# Fitting a helical minibinder to a DUF6917 domain

The binding site on this DUF6917 domain-containing protein from Candidatus Bathyarchaeota mixes aromatic and aliphatic side chains with arginines and glutamate. A binder has to cover the oily patches while accommodating charged groups that are costly to take out of water.

Target sequence: MVAPYDFRLIAPSVYGDRRPVEGLVVALLHVRFEDRGLRLIETRSRAVRLHDIHELMTTDEDASPGGGADRVRAVAFFEVDRPGLIVAGDMVTVDGEPLGALTGFDEAHMPNHMGIVVKTPSLDEPAVRVGSRVRFSAG

Starting minibinder, 75 residues: SEQEEFERFMSRIMRELKEVQKNPDAKERVKGFRRLISMVQEYKRKETDRKRLDLADDFQSVLVYLLILAEDEAQ

In silico complex, binder last:
């Protein structure tokens, strides 16, 4: 398949020098699945807008756009207060502490919210509380 | 063919995006990005192929990001 566009030629900041995206955790989910059947969309990026509420999820599996994951933790809902573009491969931190790399998106619950899935070393409960700051950055 | 129509659409959008990006007036860029987003949304309503829909959707995400940046500048 031939891609008819290359955003790096038109908008060089899109993939490299992107501003960070941030949000504030508004609810904790505390749910772990062994067999979620999560399916990640094929696209590698999503724009997130001011006041969007999205779901932060983790997996310890090697998932990628277009793939899937069964061992998944639903961690939190967060509200975006610094909007922008998030991309598979972005570094994700919570309160400045590394969580993992963004690995893909789950759109099964759109338009209500998108699941944003982060690859983590384990599915232990992360240190996240209501009011924690989530940050996505090119990495 | 449907693939040829997609390629013509994407070529048109890429050309127009380049023109919008050249405009030094952020308020005019906002208008331009909004128009391009609408064009992509209209295309997506007519398209049935999943691969072409995914490409258009990814492109739309980039246009929305550029709109966000232009809106911030236009303040």
């Amino acid at each position: 398949m031939v891609a008819p566009y290359d955003f790096r030629l038109i908008a060089p900041s899109v993939y490299g020098d992107r501003r960070p995206v941030e949000g504030l955790v508004v609810a904790l989910l505390h749910v772990r699945f062994e067999d979620r059947g999560l399916r990640l969309i094929e696209t590698r990026s999503r724009a997130v807008r001011l006041h969007d509420i999205h779901e932060l999820m983790t997996t310890d599996e090697d998932a990628s756009p277009g793939g899937g994951a069964d061992r998944v933790r639903a961690v939190a809902f967060f509200e975006v207060d610094r909007p922008g573009l998030i991309v598979a491969g972005d570094m994700v931190t919570v309160d400045g502490e590394p969580l993992g790399a963004l690995t893909g998106f789950d759109e099964a619950h759109m338009p209500n919210h998108m699941g944003i899935v982060v690859k983590t070393p384990s599915l232990d409960e992360p240190a996240v509380r209501v009011g924690s700051r989530v940050r996505f950055s090119a990495g | 063919s449907e693939q040829e129509e997609f390629e013509r659409f994407m070529s048109r959008i890429m050309r127009e995006l380049k023109e919008v990006q050249k405009n030094p007036d952020a308020k005019e860029r906002v208008k331009g990005f909004r128009r391009l987003i609408s064009m992509v949304q209209e295309y997506k309503r007519k398209e049935t192929d999943r691969k072409r829909l995914d490409l258009a959707d990814d492109f739309q995400s980039v246009l929305v990001y550029l709109l966000i940046l232009a809106e911030d500048e236009a303040q």

The structures and binding effects here are model predictions, and experiments might show otherwise. Each design mutates the binder and is compared with the best design so far, initially the starting sequence.

## Aspartate in place of Met14

Does aspartate in place of Met14 weaken the interaction? No, the predicted interaction is essentially unaffected. Both side chains rest against target Ile10 from the binder's first helix, so this contact seems not to require a long, oily residue.

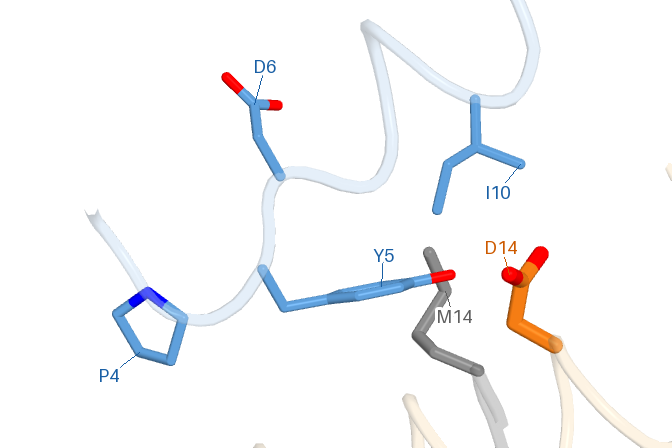
Aspartate (orange) in place of Met14 (gray), with target Tyr5 and Ile10 in blue. In every panel, a dashed line is a polar contact in that particular model; the discussion ignores those that don't recur across predictions.

## Isoleucine in place of Asp58 and Leu69

How would binding shift with isoleucine in place of both Asp58 and Leu69? It is predicted to weaken greatly. In the third helix, Asp58 forms a salt bridge with target Arg44 and a hydrogen bond with target Ser45, while Leu69 leans on target Arg19. The variant cannot be placed reliably. Losing the polar bonds is a plausible cause, but neither mutation is tested alone.

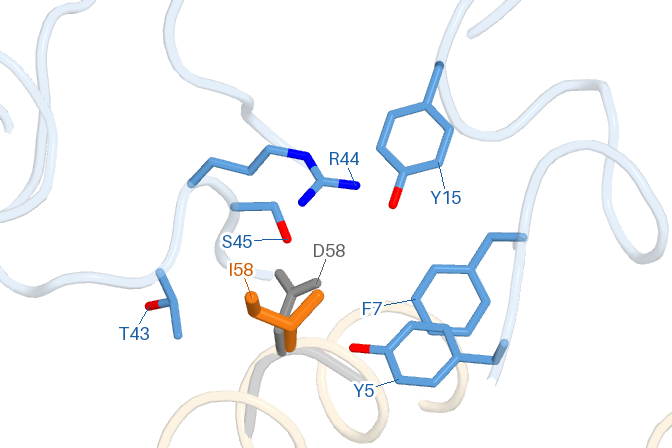
Isoleucine in place of Asp58, overlaid on the earlier pose, with target Arg44 and Ser45.

## Leucine in place of Phe59

Is leucine in place of Phe59 a favorable change? It is predicted to be neutral. Leucine keeps the contact with target Phe7, suggesting that an aromatic ring is optional here. Elsewhere, binder Met14 reaches target Phe7 and binder Phe6 leaves target Pro4.

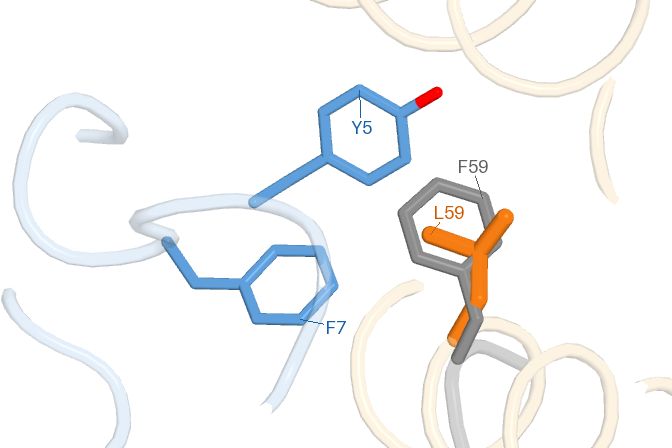
Leucine in place of Phe59, with target Tyr5 and Phe7.

## Alanine in place of Leu66

Does binding survive alanine in place of Leu66 intact? Yes, predicted binding holds. Leucine only grazes target Ala11, and alanine only grazes target Ile10, so there is apparently little to lose at this third-helix position.

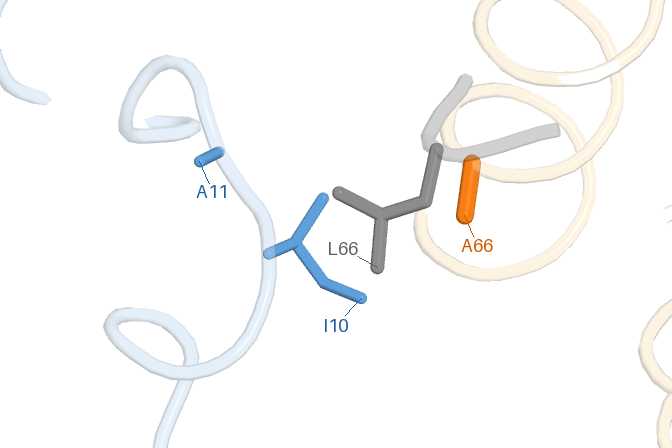
Alanine in place of Leu66, with target Ile10 and Ala11.

## Proline in place of Val64, methionine in place of Ile68

Do proline in place of Val64 and methionine in place of Ile68 strengthen, weaken or preserve binding? They weaken it sharply, by the computed estimate. The original residues sit against target Ala47 and Pro83 respectively, and the variant has no dependable bound arrangement. Proline lacks a backbone amide hydrogen and may disrupt the third helix, though methionine could also contribute.

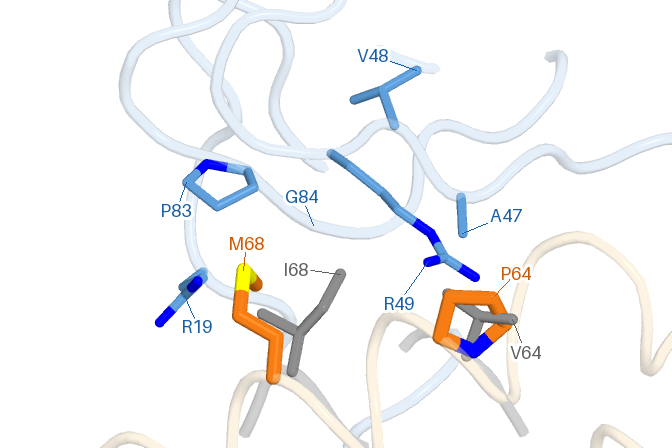
Proline and methionine in place of Val64 and Ile68, overlaid on the earlier pose, with target Ala47 and Pro83.

## Tryptophan in place of Phe6, isoleucine in place of Phe59

With tryptophan in place of Phe6 and isoleucine in place of Phe59, does binding match, exceed or fall short of the best design so far? It is predicted to match. Position 6 loses its contact with target Pro4, and position 59 trades target Phe7 for a glancing touch on target Tyr5. The contacts do not explain why these losses are tolerated.

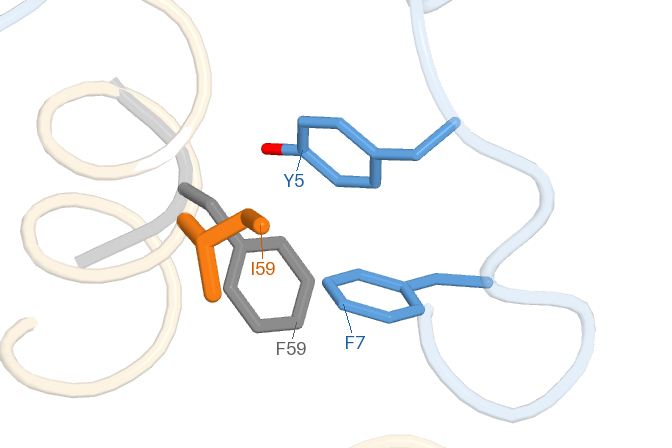
Isoleucine in place of Phe59, with target Tyr5 and Phe7.

## Aspartate in place of Ser61, phenylalanine in place of Tyr65

Do aspartate in place of Ser61 and phenylalanine in place of Tyr65 weaken the interaction? Yes, the modelled interaction weakens. Ser61 hydrogen-bonds to target Arg46, and Tyr65 lies against target Arg18, Gly84 and Leu85. The variant's placement is uncertain, and the added charge, the missing tyrosine hydroxyl or both could be responsible.

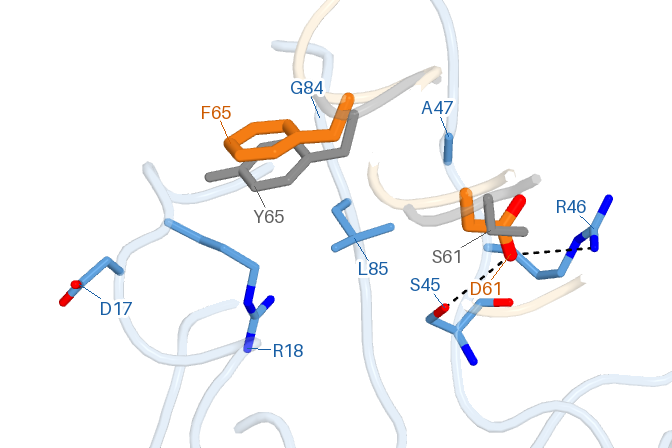
Aspartate and phenylalanine in place of Ser61 and Tyr65, with target Arg18, Arg46 and Leu85.

## Arginine in place of Asp54, glutamate in place of Asp57

How would binding shift with arginine in place of Asp54 and glutamate in place of Asp57? It is not expected to shift. Arginine keeps the contact with target Glu42 and adds target Thr43, while binder Arg50 also reaches that glutamate. Glu57 touches the same threonine but gives up a salt bridge to target Arg46, so gains and losses may cancel.

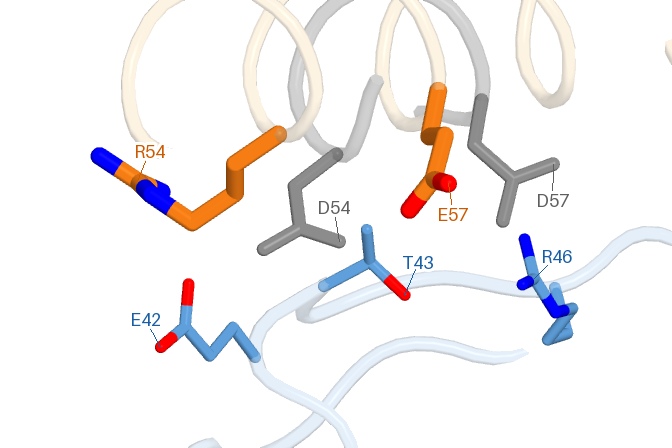
Arginine and glutamate in place of Asp54 and Asp57, with target Glu42, Thr43 and Arg46.

## Isoleucine in place of Leu55, tyrosine in place of Phe59

Are isoleucine in place of Leu55 and tyrosine in place of Phe59 favorable? Together they are predicted to be neutral. Position 55 loses its backbone hydrogen bond to target Tyr5. Tyr59 keeps target Phe7 and adds target Ile10, which may compensate.

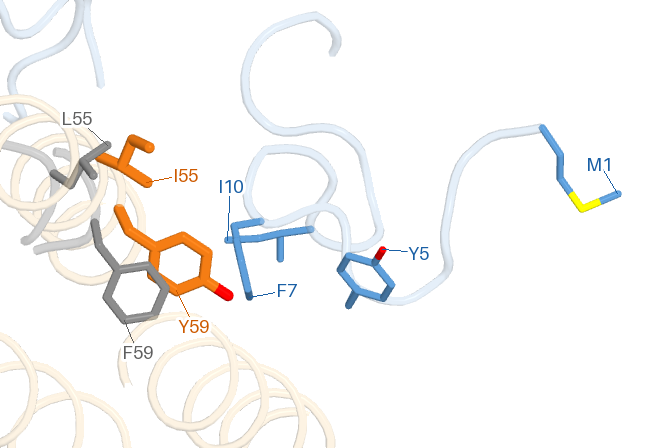
Isoleucine and tyrosine in place of Leu55 and Phe59, with target Tyr5, Phe7 and Ile10.

## Aspartate in place of Leu55, glutamate in place of Val64

Does binding survive aspartate in place of Leu55 and glutamate in place of Val64? Yes, and it is predicted to improve. Position 55 exchanges its backbone hydrogen bond to target Tyr5 for a light touch on target Phe7, and position 64 loosens against target Ala47. These contacts do not explain the gain, although extra negative charge may suit an arginine-rich site. Both mutations are carried forward.

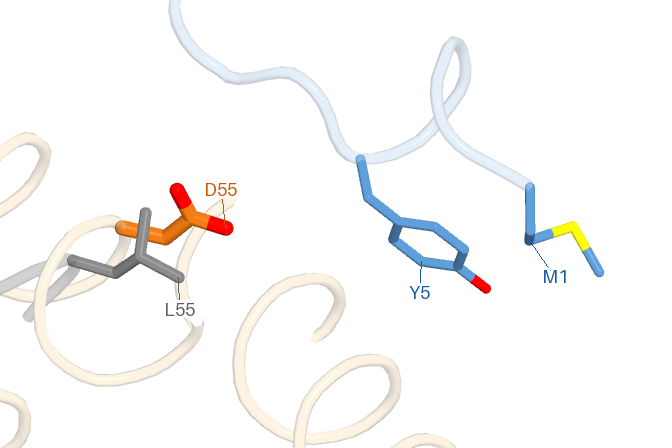
Aspartate in place of Leu55, with target Met1 and Tyr5.

## Threonine in place of Asp57, methionine in place of Phe59

Do threonine in place of Asp57 and methionine in place of Phe59 strengthen, weaken or preserve binding? They weaken it greatly, by this prediction. Threonine still touches target Thr43 but loses the hydrogen bond to it and the salt bridge to target Arg46. Methionine keeps the contact with target Phe7, so the polar losses are the likelier cause, though they are not isolated.

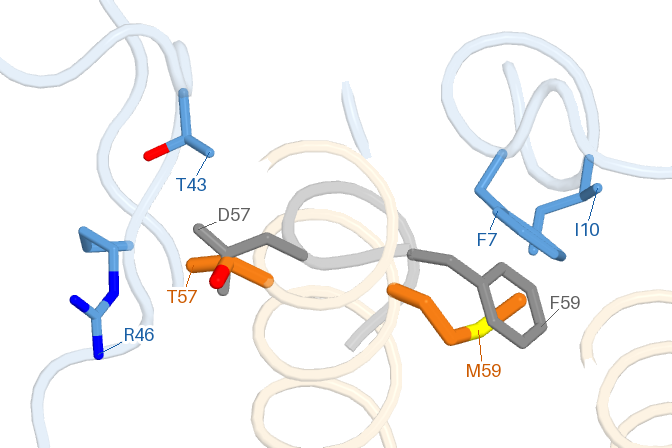
Threonine and methionine in place of Asp57 and Phe59, with target Phe7, Thr43 and Arg46.

## Arginine in place of Glu7

With arginine in place of Glu7, does binding match, exceed or fall short of the best design so far? It is predicted to fall short. Glu7, in the first helix, rests on target Tyr5, whereas arginine finds no lasting partner. Either the lost contact or the charge reversal could matter.

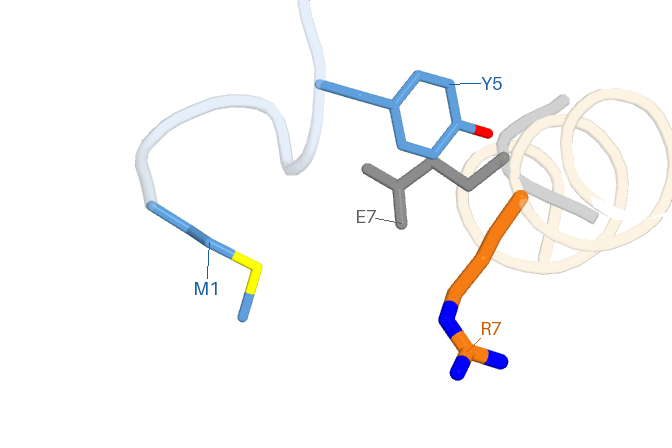
Arginine in place of Glu7, with target Met1 and Tyr5.

## Serine in place of Asp57, glutamate in place of Asp58

Do serine in place of Asp57 and glutamate in place of Asp58 weaken the interaction? Yes, predicted binding drops. Asp58 touches target Phe7 in the best design so far, while glutamate hydrogen-bonds to the target's Tyr15, Ser45 and Arg44 backbone. Serine, however, only brushes target Thr43 and Arg46, and the new bonds may not repay the loss of Asp57's hydrogen bond and salt bridge.

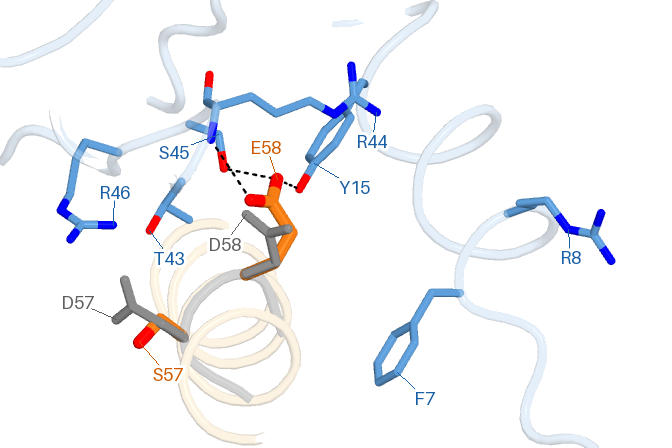
Serine and glutamate in place of Asp57 and Asp58, with target Tyr15, Ser45 and Arg46.

## Valine in place of Asp54

How would binding shift with valine in place of Asp54? It is predicted to strengthen greatly. Aspartate holds a negative charge close to target Glu42, and valine keeps the contact without that repulsion. Binder Arg50 gains a salt bridge to this glutamate, while binder Asp58 gains a hydrogen bond to the backbone of target Ser45.

Charge relief may be only part of the reason, since arginine here, alongside Glu57 in an earlier design, brings no predicted gain. A compact, neutral side chain may also let its neighbors settle. Val54 is carried forward.

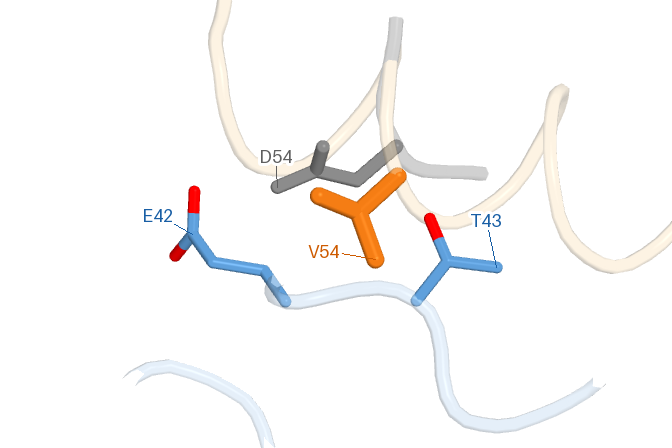
Valine in place of Asp54, with target Glu42 and Thr43.

## Aspartate in place of Met14, glutamate in place of Asp72

Are aspartate in place of Met14 and glutamate in place of Asp72 favorable? Yes, the pair is predicted to help. Position 14 keeps target Ile10 but loses target Tyr5 and Phe7, and position 72 keeps its salt bridge to target Arg19. Asp14 alone is neutral in the starting design, hinting that glutamate's longer reach helps, although the surrounding sequence now differs. Both mutations are carried forward.

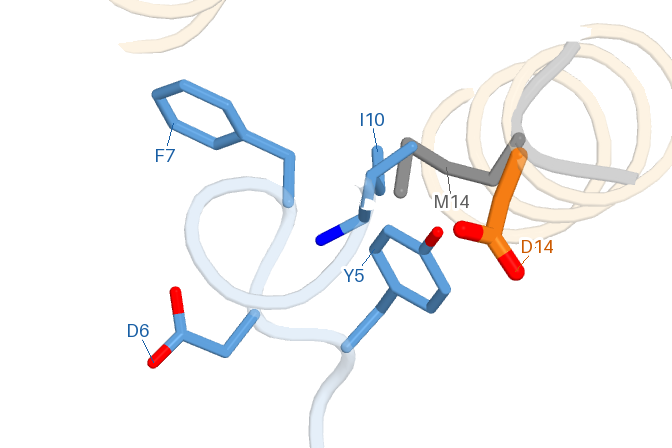
Aspartate in place of Met14, with target Tyr5, Phe7 and Ile10.

## Methionine in place of Tyr65

Does binding survive methionine in place of Tyr65 intact? No, it is predicted to weaken. Methionine still covers target Gly84 and Leu85 but trades target Val14 for Arg18 and loses the hydrogen bond to the backbone of target Arg19. This spot appears to suit a ring tipped with a hydroxyl.

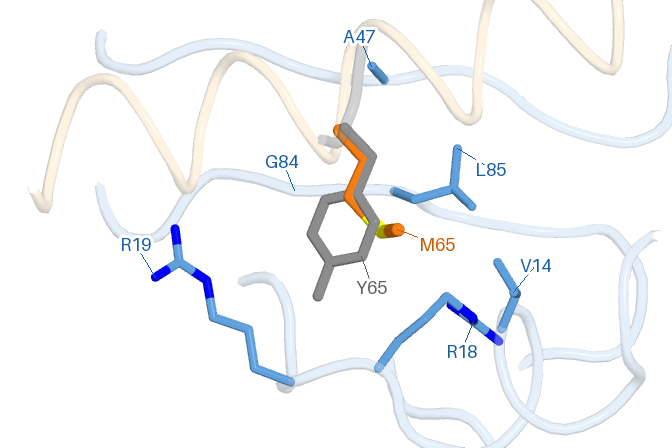
Methionine in place of Tyr65, with target Val14, Arg19 and Leu85.

## Histidine in place of Asp14, isoleucine in place of Phe59

Do histidine in place of Asp14 and isoleucine in place of Phe59 strengthen, weaken or preserve binding? They weaken it, by the computed estimate. Where aspartate rests on target Ile10, histidine only skims it, and position 59 moves from target Phe7 to Ile10. Isoleucine is tolerated in an earlier pairing, so histidine may matter more, but neither is isolated.

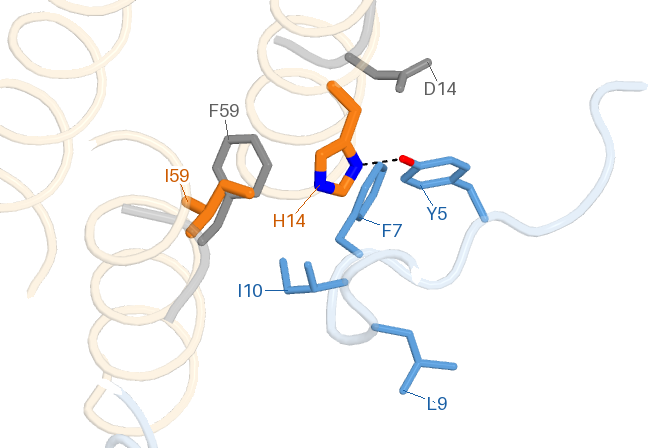
Histidine and isoleucine in place of Asp14 and Phe59, with target Phe7 and Ile10.

## Isoleucine in place of Ser11, tyrosine in place of Asp55

With isoleucine in place of Ser11 and tyrosine in place of Asp55, does binding match, exceed or fall short of the best design so far? It is predicted to match. Position 11 shifts its faint contact from target Tyr5 to Leu9. Tyr55 stays against target Phe7 and adds a hydrogen bond to its backbone, without evident benefit.

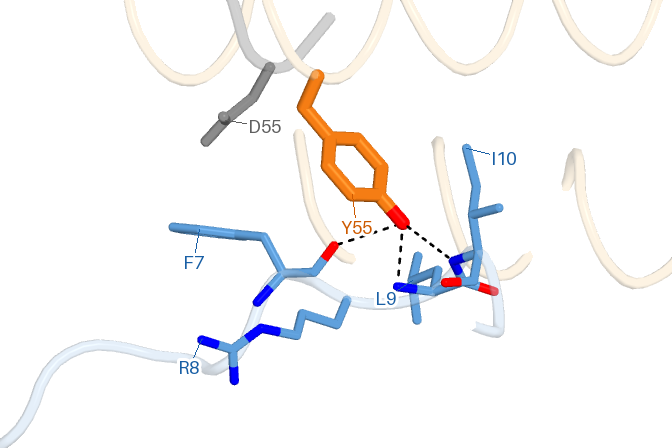
Tyrosine in place of Asp55, with target Phe7 and Leu9.

## Asparagine in place of Gln21

Does asparagine in place of Gln21 weaken the interaction? No, the modelled interaction is essentially unchanged. Glutamine scarcely reaches target Pro12 from the first helix, so the shorter amide probably loses little by making no consistent contact.

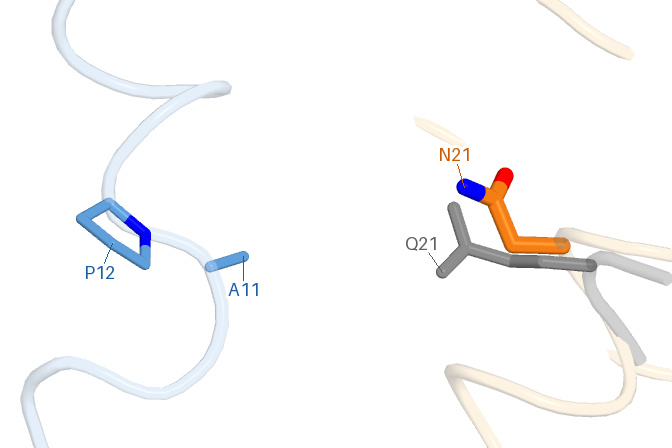
Asparagine in place of Gln21, with target Ala11 and Pro12.

## What this target wants from a binder

The best design overall carries Asp14, Val54, Asp55, Glu64 and Glu72, and is predicted to bind far better than the start.

Final sequence: SEQEEFERFMSRIDRELKEVQKNPDAKERVKGFRRLISMVQEYKRKETDRKRLVDADDFQSVLEYLLILAEEEAQ

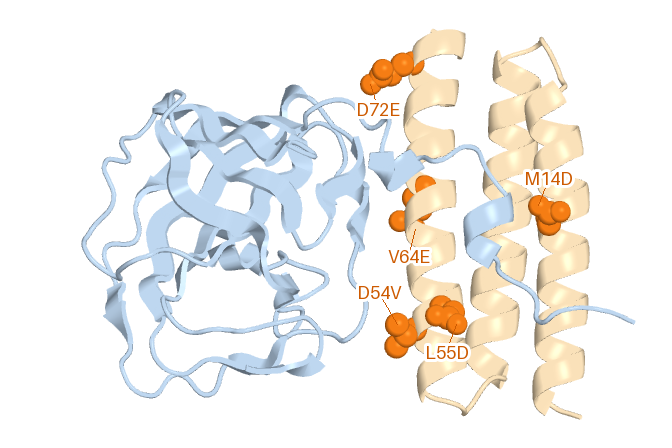
The final complex, with the target pale blue, the binder pale orange and the mutated side chains as orange spheres.

The predictions favor an interface carried mainly by the binder's third helix, with acids at positions 57, 58 and 72 facing target Arg46, Arg44 and Arg19 respectively, and a small hydrogen-bonding serine at 61. Beside target Glu42, they favor neutral valine at 54 and arginine at 50. Binder Tyr65 supplies both packing and a hydrogen bond, while binder Met10, Phe59 and Val62 cover the oily patch around target Phe7 and Val14, with some latitude at 59.

The predictions disfavor an acid at 54, arginine at 7 and methionine at 65. Paired mutations also caution, less conclusively, against removing the acids at 57 and 58 or putting proline into the third helix.